Fitting a helical minibinder to the aromatic face of a cold shock protein

A patch of exposed aromatic rings bordered by charges sets a binder a double problem: it must cover the rings with nonpolar surface without burying a charged group unpaired. Such a patch lies on the β-sheet of probable cold shock protein A, a bacterial protein and the target here.

The target sequence is MQQGIVKWFNAEKGFGFISPDDGSADIFVHYTEIVGSGFRTLEEDQRVEFEVGRSAKGLQAQRVTLLGA

The starting binder, 83 residues long, is DESIAERLRRRLERALDSLREMVRRFGGSEGYDRVVARMSRTLSDGRRLEREIEREPGSPELRREIREAMDRVIDLIDRWYSQ

Predicted starting complex, target first:
């Protein structure tokens, strides 16, 4: 599990990018990887916890959880 | 004479063209991290540009054109990940 900040997210298309806290490259996130029910979306500057997984294109964020209150 | 906002729109469209070329070139290859970094930067810069333009009254057509350029960037990324 890693932590990061949402860099950009588009709710209509259901994807965005996370900037990892450790300074590694920005990573793609698809809305289907956001843990939870209801509106699975992210907003700019939200803190998240996530895993890095491999997909057909390359590394993507998986099992993304919003941190904080 | 170009307005400041038109110059900024052209910068965004040039960034889109550069991203198109990079995505075509790297199509899931060793350059993946670089493609992702360029996508993230282009979107972040475009979001900032949209915010700057919103402070200029009386320019709804230019704001629309910038939004449309951003939508093209978003669609390019969406399509690339859907392949």
């Amino acid at each position: 599990m890693q932590q990061g900040i949402v860099k950009w997210f588009n709710a209509e298309k259901g994807f965005g990018f996370i900037s990892p806290d450790d300074g590694s490259a920005d990573i793609f996130v698809h809305y289907t990887e956001i843990v939870g029910s209801g509106f699975r979306t992210l907003e700019e500057d939200q803190r998240v916890e996530f895993e890095v997984g491999r997909s057909a294109k390359g590394l993507q964020a998986q099992r993304v959880t919003l941190l904080g209150a | 004479d170009e307005s400041i906002a038109e110059r900024l729109r052209r910068r965004l469209e040039r960034a889109l063209d550069s991203l198109r070329e990079m995505v075509r070139r790297f199509g899931g290859s060793e350059g993946y991290d670089r493609v992702v970094a360029r996508m993230s930067r282009t979107l972040s810069d475009g979001r900032r540009l949209e915010r700057e333009i919103e402070r200029e009254p009386g320019s709804p057509e230019l704001r629309r054109e910038i939004r449309e350029a951003m939508d093209r960037v978003i669609d390019l990324i969406d399509r690339w990940y859907s392949q």

The target's strands present Trp8, Phe15, Phe17 and Phe28, and its loops add Lys13, Asp26, Glu44 and Lys57. The binder lays its second and third helices across them. All structures and binding changes described here come from computer prediction, and none is a laboratory measurement. Each mutant is built from, and compared with, the running best, which is initially the starting binder.

Provided M39L+L49A+Y81F is present, the binder's hold on the target is predicted to loosen. In the second helix, Leu39 meets the target's Phe17 as methionine did, and position 49 lies outside the interface. In the third, Phe81 keeps the target's Phe28 but gives up its Lys57. That loss may matter, although no substitution is tested alone.

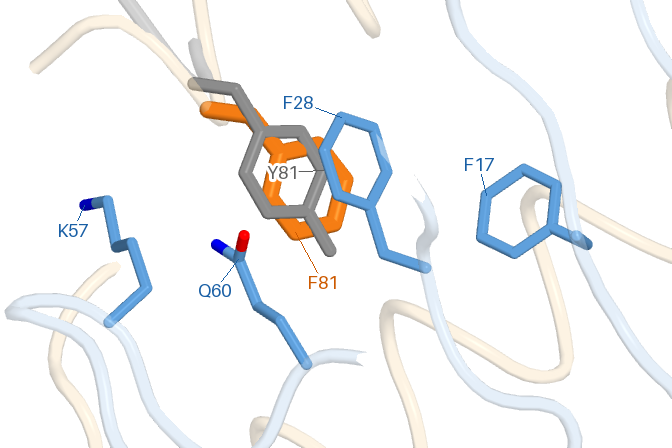
Y81F beside the target's Phe17, Phe28, Lys57 and Gln60, with the old side chain gray, the new one orange and target residues blue. Here and below, any dashes link polar atoms that lie close in one sampled model; the description keeps to bonds found in a majority of the models.

The modeled complex suggests that S40H+I74H+Y81P greatly loosens binding. No reliable docking arrangement emerges, so only the old contacts can guide us. Ser40 hydrogen-bonds to the target's Asp26, and Ile74 lies against its Trp8, Lys13 and Phe15. Histidine may be too bulky for the first site and too polar for the second, while proline at 81 is likely to disrupt the helix.

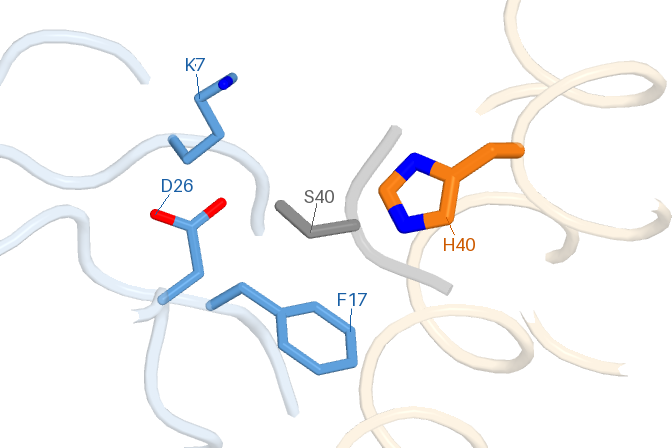
S40H, laid onto the earlier design's pose, with the target's Lys7, Phe17 and Asp26.

Predicted affinity for R51D+Y81I+Q83D goes down sharply. Arg51, in the second helix, forms a salt bridge with the target's Glu44, which aspartate, being shorter and negative, cannot replace. Ile81 touches the target's Phe15 and Phe28 but leaves Lys57, which terminal residue 83 only grazes before and after.

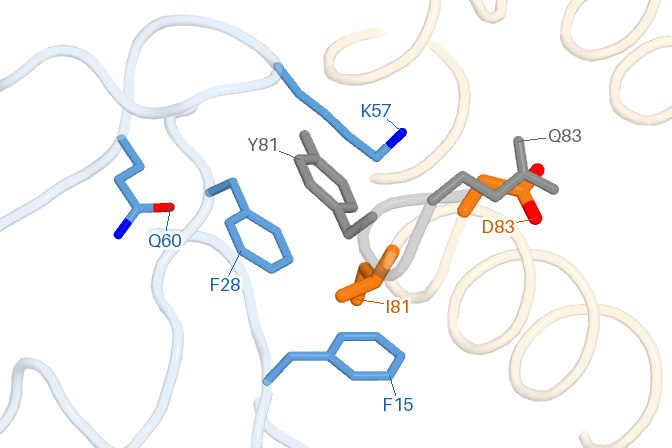
Y81I+Q83D near the target's Phe15, Phe28, Lys57 and Gln60.

With V36I+S44G+I74L in place, the binder's hold is expected to weaken greatly. Ile36 still rests on the target's Phe17, and Leu74 keeps the partners of Ile74, so the contacts explain little. Glycine at 44 may destabilize the second helix, or the altered branching may fit the rings less closely.

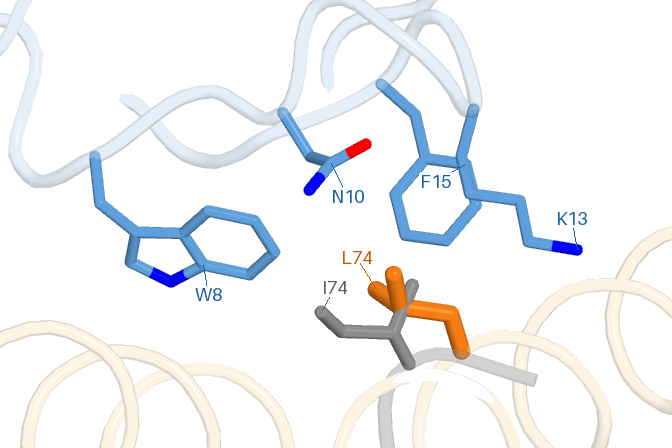
I74L among the target's Trp8, Asn10, Lys13 and Phe15.

The model suggests that Y32D+M70I+Y81F leaves binding about the same. Tyr32, in the second helix, covers the target's Lys57, Gly58 and Leu59 and hydrogen-bonds to the Leu59 backbone; aspartate retains only Lys57. Ile70 gives up a faint touch on Trp8, while Phe81 adds the target's Gln60. Elsewhere, binder Asp33 gains a salt bridge to target Arg54 as binder Arg51 loses its own, so gains may offset losses. The starting binder remains the running best.

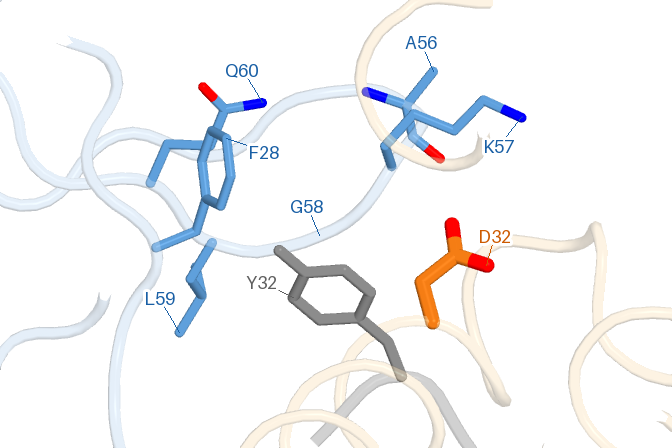
Y32D beside the target's Phe28 and its segment from Ala56 to Gln60.

Predicted affinity for R20K+R67Q+D78E goes up. Positions 20 and 67 have no lasting contact with the target. In the third helix, Glu78 preserves the salt bridge that aspartate made to the target's Lys13 and also packs against that lysine. The extra methylene is a plausible cause, though the other substitutions could act indirectly. All three carry forward into the new running best.

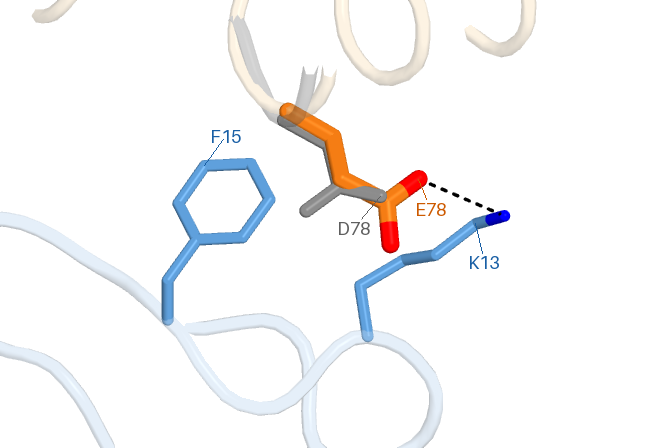
D78E with the target's Lys13 and Phe15.

Provided Y32H+S44Y+Y81K is present, the predicted hold loosens greatly. His32 loses the target's Leu59 and its backbone hydrogen bond, while Tyr44 meets the target's Lys7 as serine did. Lys81 puts a charge against the target's Phe28 and His30, perhaps a poor substitute for a ring. Binder Arg47 also slips off the target's Trp8.

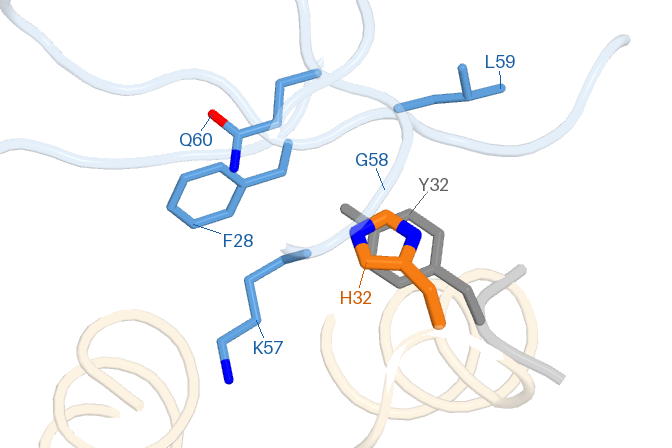
Y32H beside the target's Phe28 and its residues Lys57 to Gln60.

In the modeled complex, D33Y+I74G+W80Y binds much less tightly than the running best. Gly74 abandons the target's Trp8 and scarcely reaches Lys13 and Phe15, probably leaving their surfaces poorly covered. Tyr33 loses the contact that aspartate made with the target's Ala25, whereas Tyr80 reproduces the tryptophan's packing and backbone hydrogen bond with Lys57.

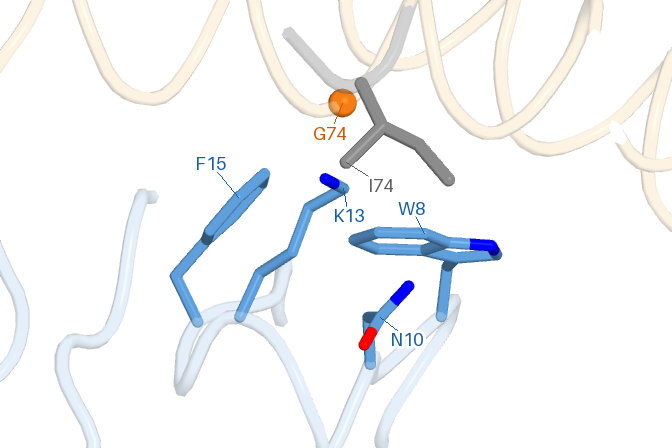
I74G among the target's Trp8, Asn10, Lys13 and Phe15.

Predicted affinity for M39L+L43Y+Y81W falls steeply. Positions 39 and 43, a helical turn apart, both lose the target's Phe17, although Tyr43 keeps Trp8 and hydrogen-bonds to Asn10. Trp81 spreads over the target's Phe28, His30 and Gln60. These peripheral gains apparently do not repay the loss at the center.

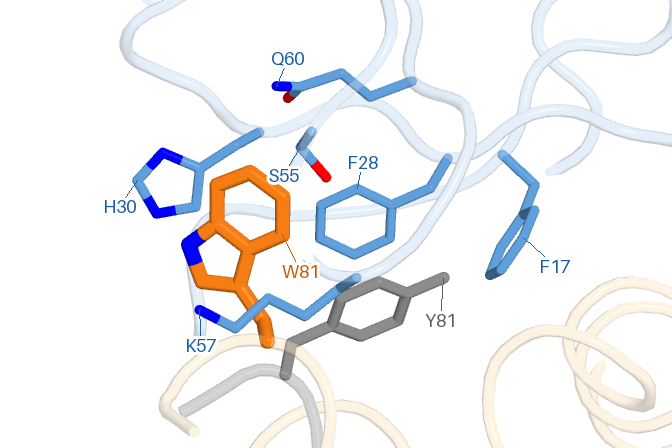
Y81W with the target's Phe17, Phe28, His30, Lys57 and Gln60.

Given L43I+L49A+Y81F, the binder's hold is predicted to tighten. Ile43 bridges the target's Trp8 and Phe17 as leucine did, Ala49 makes no contact, and Phe81 keeps Phe28 while releasing Lys57. Binder Ser40 and Ser44 gain hydrogen bonds to the target's Lys7, and Ile77 gains Phe17, suggesting a subtle reseating. L49A and Y81F also appear in the first mutant, so keeping Met39 or introducing Ile43 may make the difference, but the background has changed too. This mutant becomes the running best.

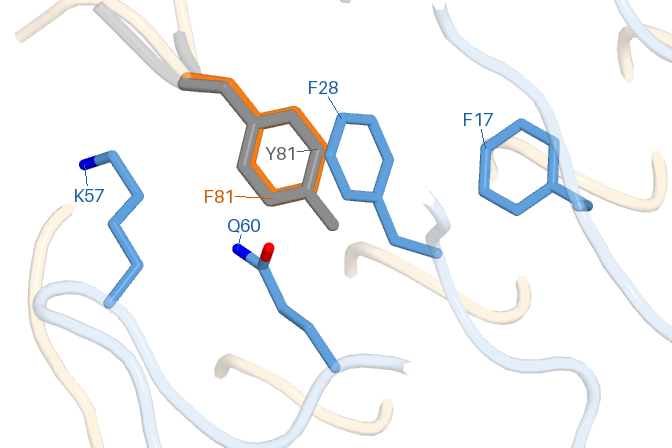
Y81F with the target's Phe17, Phe28, Lys57 and Gln60.

The model indicates that V36L+S40G+I74F greatly loosens binding. Gly40 forfeits the serine's hydrogen bonds to the target's Lys7 and Asp26, along with its packing on Phe17. Leu36 only brushes that ring, and binder Ile77 leaves it. Phe74 keeps the isoleucine's partners, so the exposure of Phe17 and the lost hydrogen bonds are the more evident explanations.

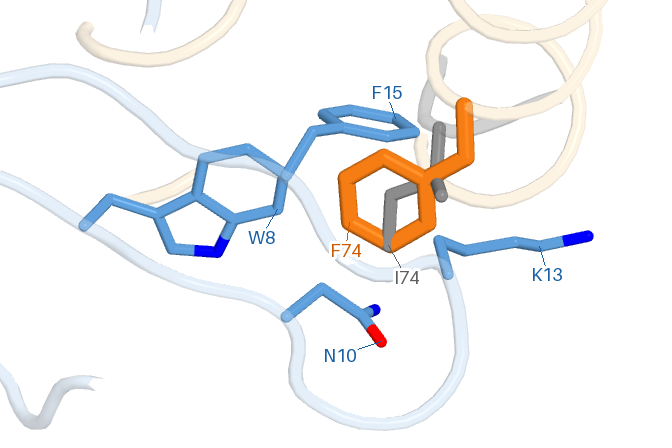
I74F among the target's Trp8, Asn10, Lys13 and Phe15.

Predicted affinity for R51D+F81G+Q83A drops sharply. The salt bridge to the target's Glu44 disappears again, and Gly81 has no side chain to lay on its Phe28. Binder Trp80 picks up that ring, and Ala83 makes a backbone hydrogen bond to the target's Lys57, but these seem inadequate compensation.

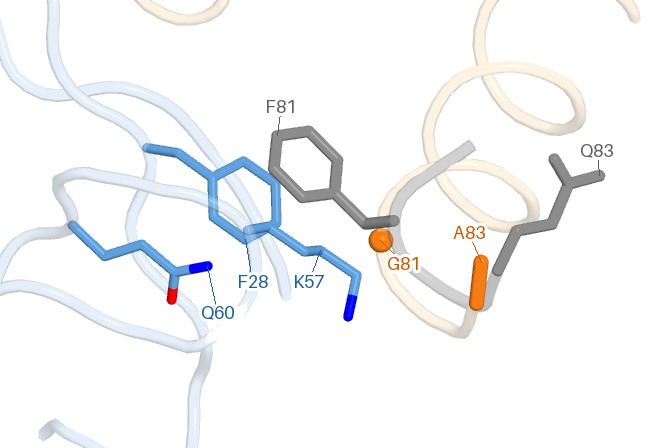
F81G+Q83A near the target's Phe28, Lys57 and Gln60.

Provided Y32Q+I74L+Q83G is present, the hold is expected to loosen greatly. Gln32 trades the target's Gly58 and Leu59 for a hydrogen bond to its Ala56 backbone, Leu74 loses Lys13, and residue 83 remains marginal. Binder Val36 and Met39 both leave Phe17. Since an earlier mutant tolerates losing Tyr32, this wider unpacking may be the greater cost.

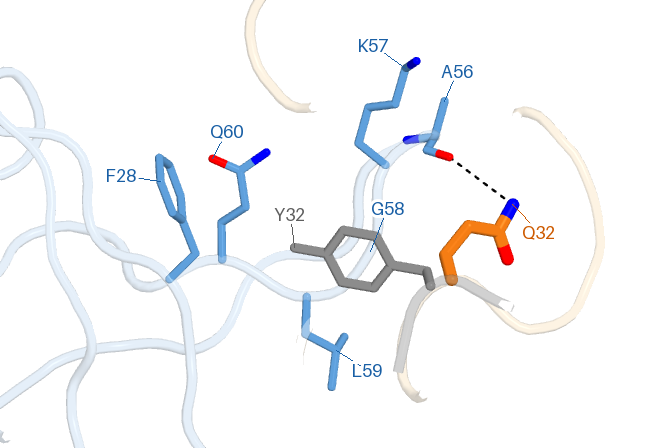
Y32Q beside the target's Phe28 and its segment from Ala56 to Gln60.

The modeled complex suggests that M39L+I43V+R47K weakens binding greatly. Each substitution looks conservative, yet all three positions lose their partners: the target's Phe17 at 39, Trp8 and Phe17 at 43, and Trp8 and the Glu44 salt bridge at 47. The binder shifts, bringing its own Arg10 and Arg14 to Glu44. Shortening side chains on successive turns probably undermines the seating of the second helix.

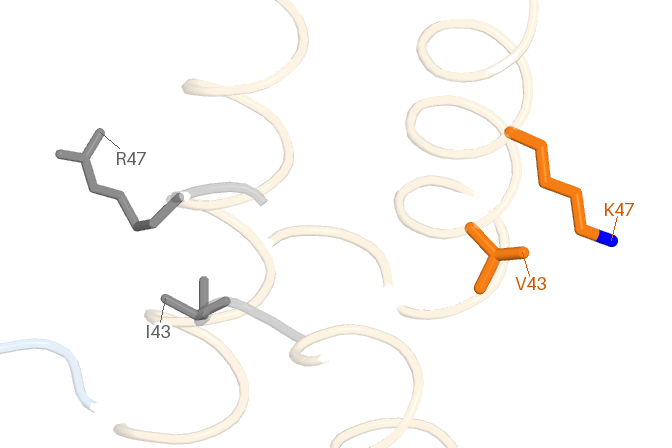
R47K+I43V, with the old binder laid onto the new pose and no target residue close enough to be drawn.

Predicted affinity for I74L+D75K+W80K goes far down. Asp75 forms a salt bridge with the target's Lys13, which a lysine cannot make, and Leu74 also loses that residue. Lys80 barely reaches the target's Lys57, where tryptophan packed closely. Both new positive charges replace partners of target lysines, so repulsion may contribute.

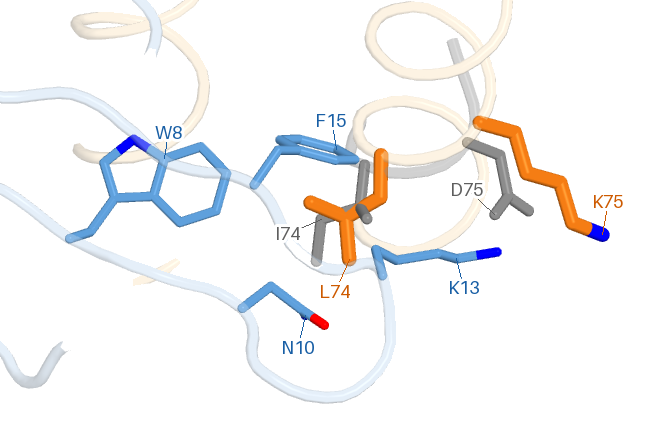
I74L+D75K with the target's Trp8, Asn10, Lys13 and Phe15.

With D75H+E78R+F81N in place, the predicted hold loosens. Both salt bridges to the target's Lys13 vanish, and Arg78 brings a like charge close to it. Asn81 still touches the target's Phe28, now joined by binder Trp80, which may help explain why the decline is not steeper.

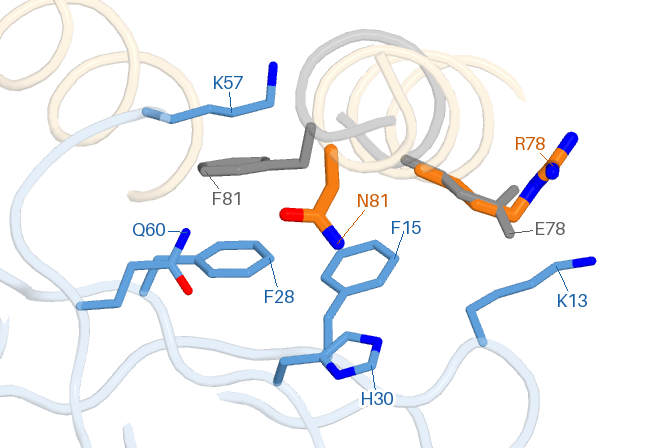
F81N+E78R near the target's Lys13, Phe15, Phe28 and Lys57.

The model suggests that M39I+R41G+F81L greatly loosens binding. Ile39 stays on the target's Phe17, although binder Ser40 leaves it, and Leu81 meets both Phe15 and Phe28. Gly41 gives up only a glancing contact with the target's Lys7. These changes hardly account for so large a fall; glycine may again weaken the helix.

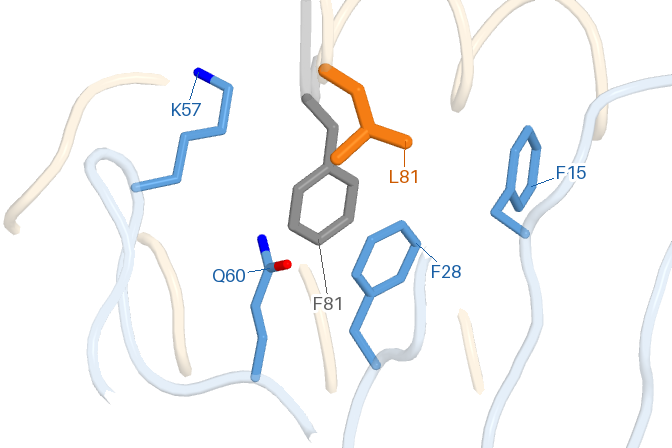
F81L with the target's Phe15, Phe28, Lys57 and Gln60.

The best design overall carries R20K+L43I+L49A+R67Q+D78E+Y81F and is predicted to bind far better than the starting binder, with a confidently modeled interface.

Its sequence is DESIAERLRRRLERALDSLKEMVRRFGGSEGYDRVVARMSRTISDGRRAEREIEREPGSPELRREIQEAMDRVIDLIERWFSQ

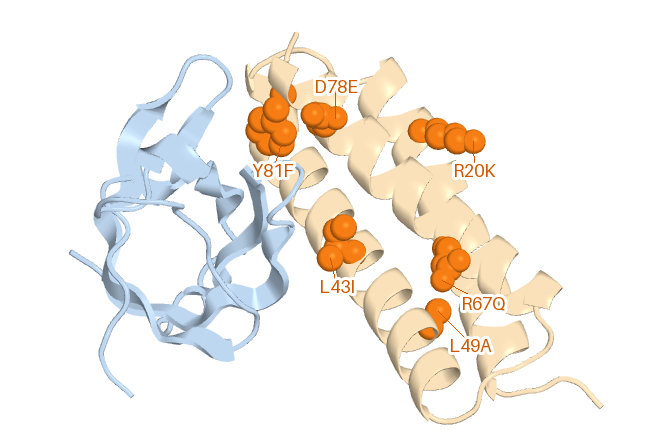
The whole final complex, with the target pale blue, the binder pale orange and side chains that differ from the start as orange spheres.

For this target, the predictions favor closely fitted nonpolar side chains over the aromatic rings. Binder Val36, Met39, Ile43, Ile74 and Ile77 together cover the target's Trp8, Phe15 and Phe17, while Phe81 rests on Phe28. Every mutant that replaces Val36, Met39 or Ile74 fares worse in the model, even with similar side chains, although always alongside other substitutions.

Around the rings, the predictions favor complementary polar groups: binder serines at 40 and 44 for the target's Lys7 and Asp26, acids at 75 and 78 for its Lys13, and arginines at 47 and 51 for its Glu44. Binder Trp80 and Tyr32 lie along the target's Lys57 region, though Tyr32 appears replaceable in at least one setting. The computed results argue against glycine or proline in the contacting helices, charges that match their neighbors on the target, and extra contacts at the edge bought by uncovering the target's Phe17.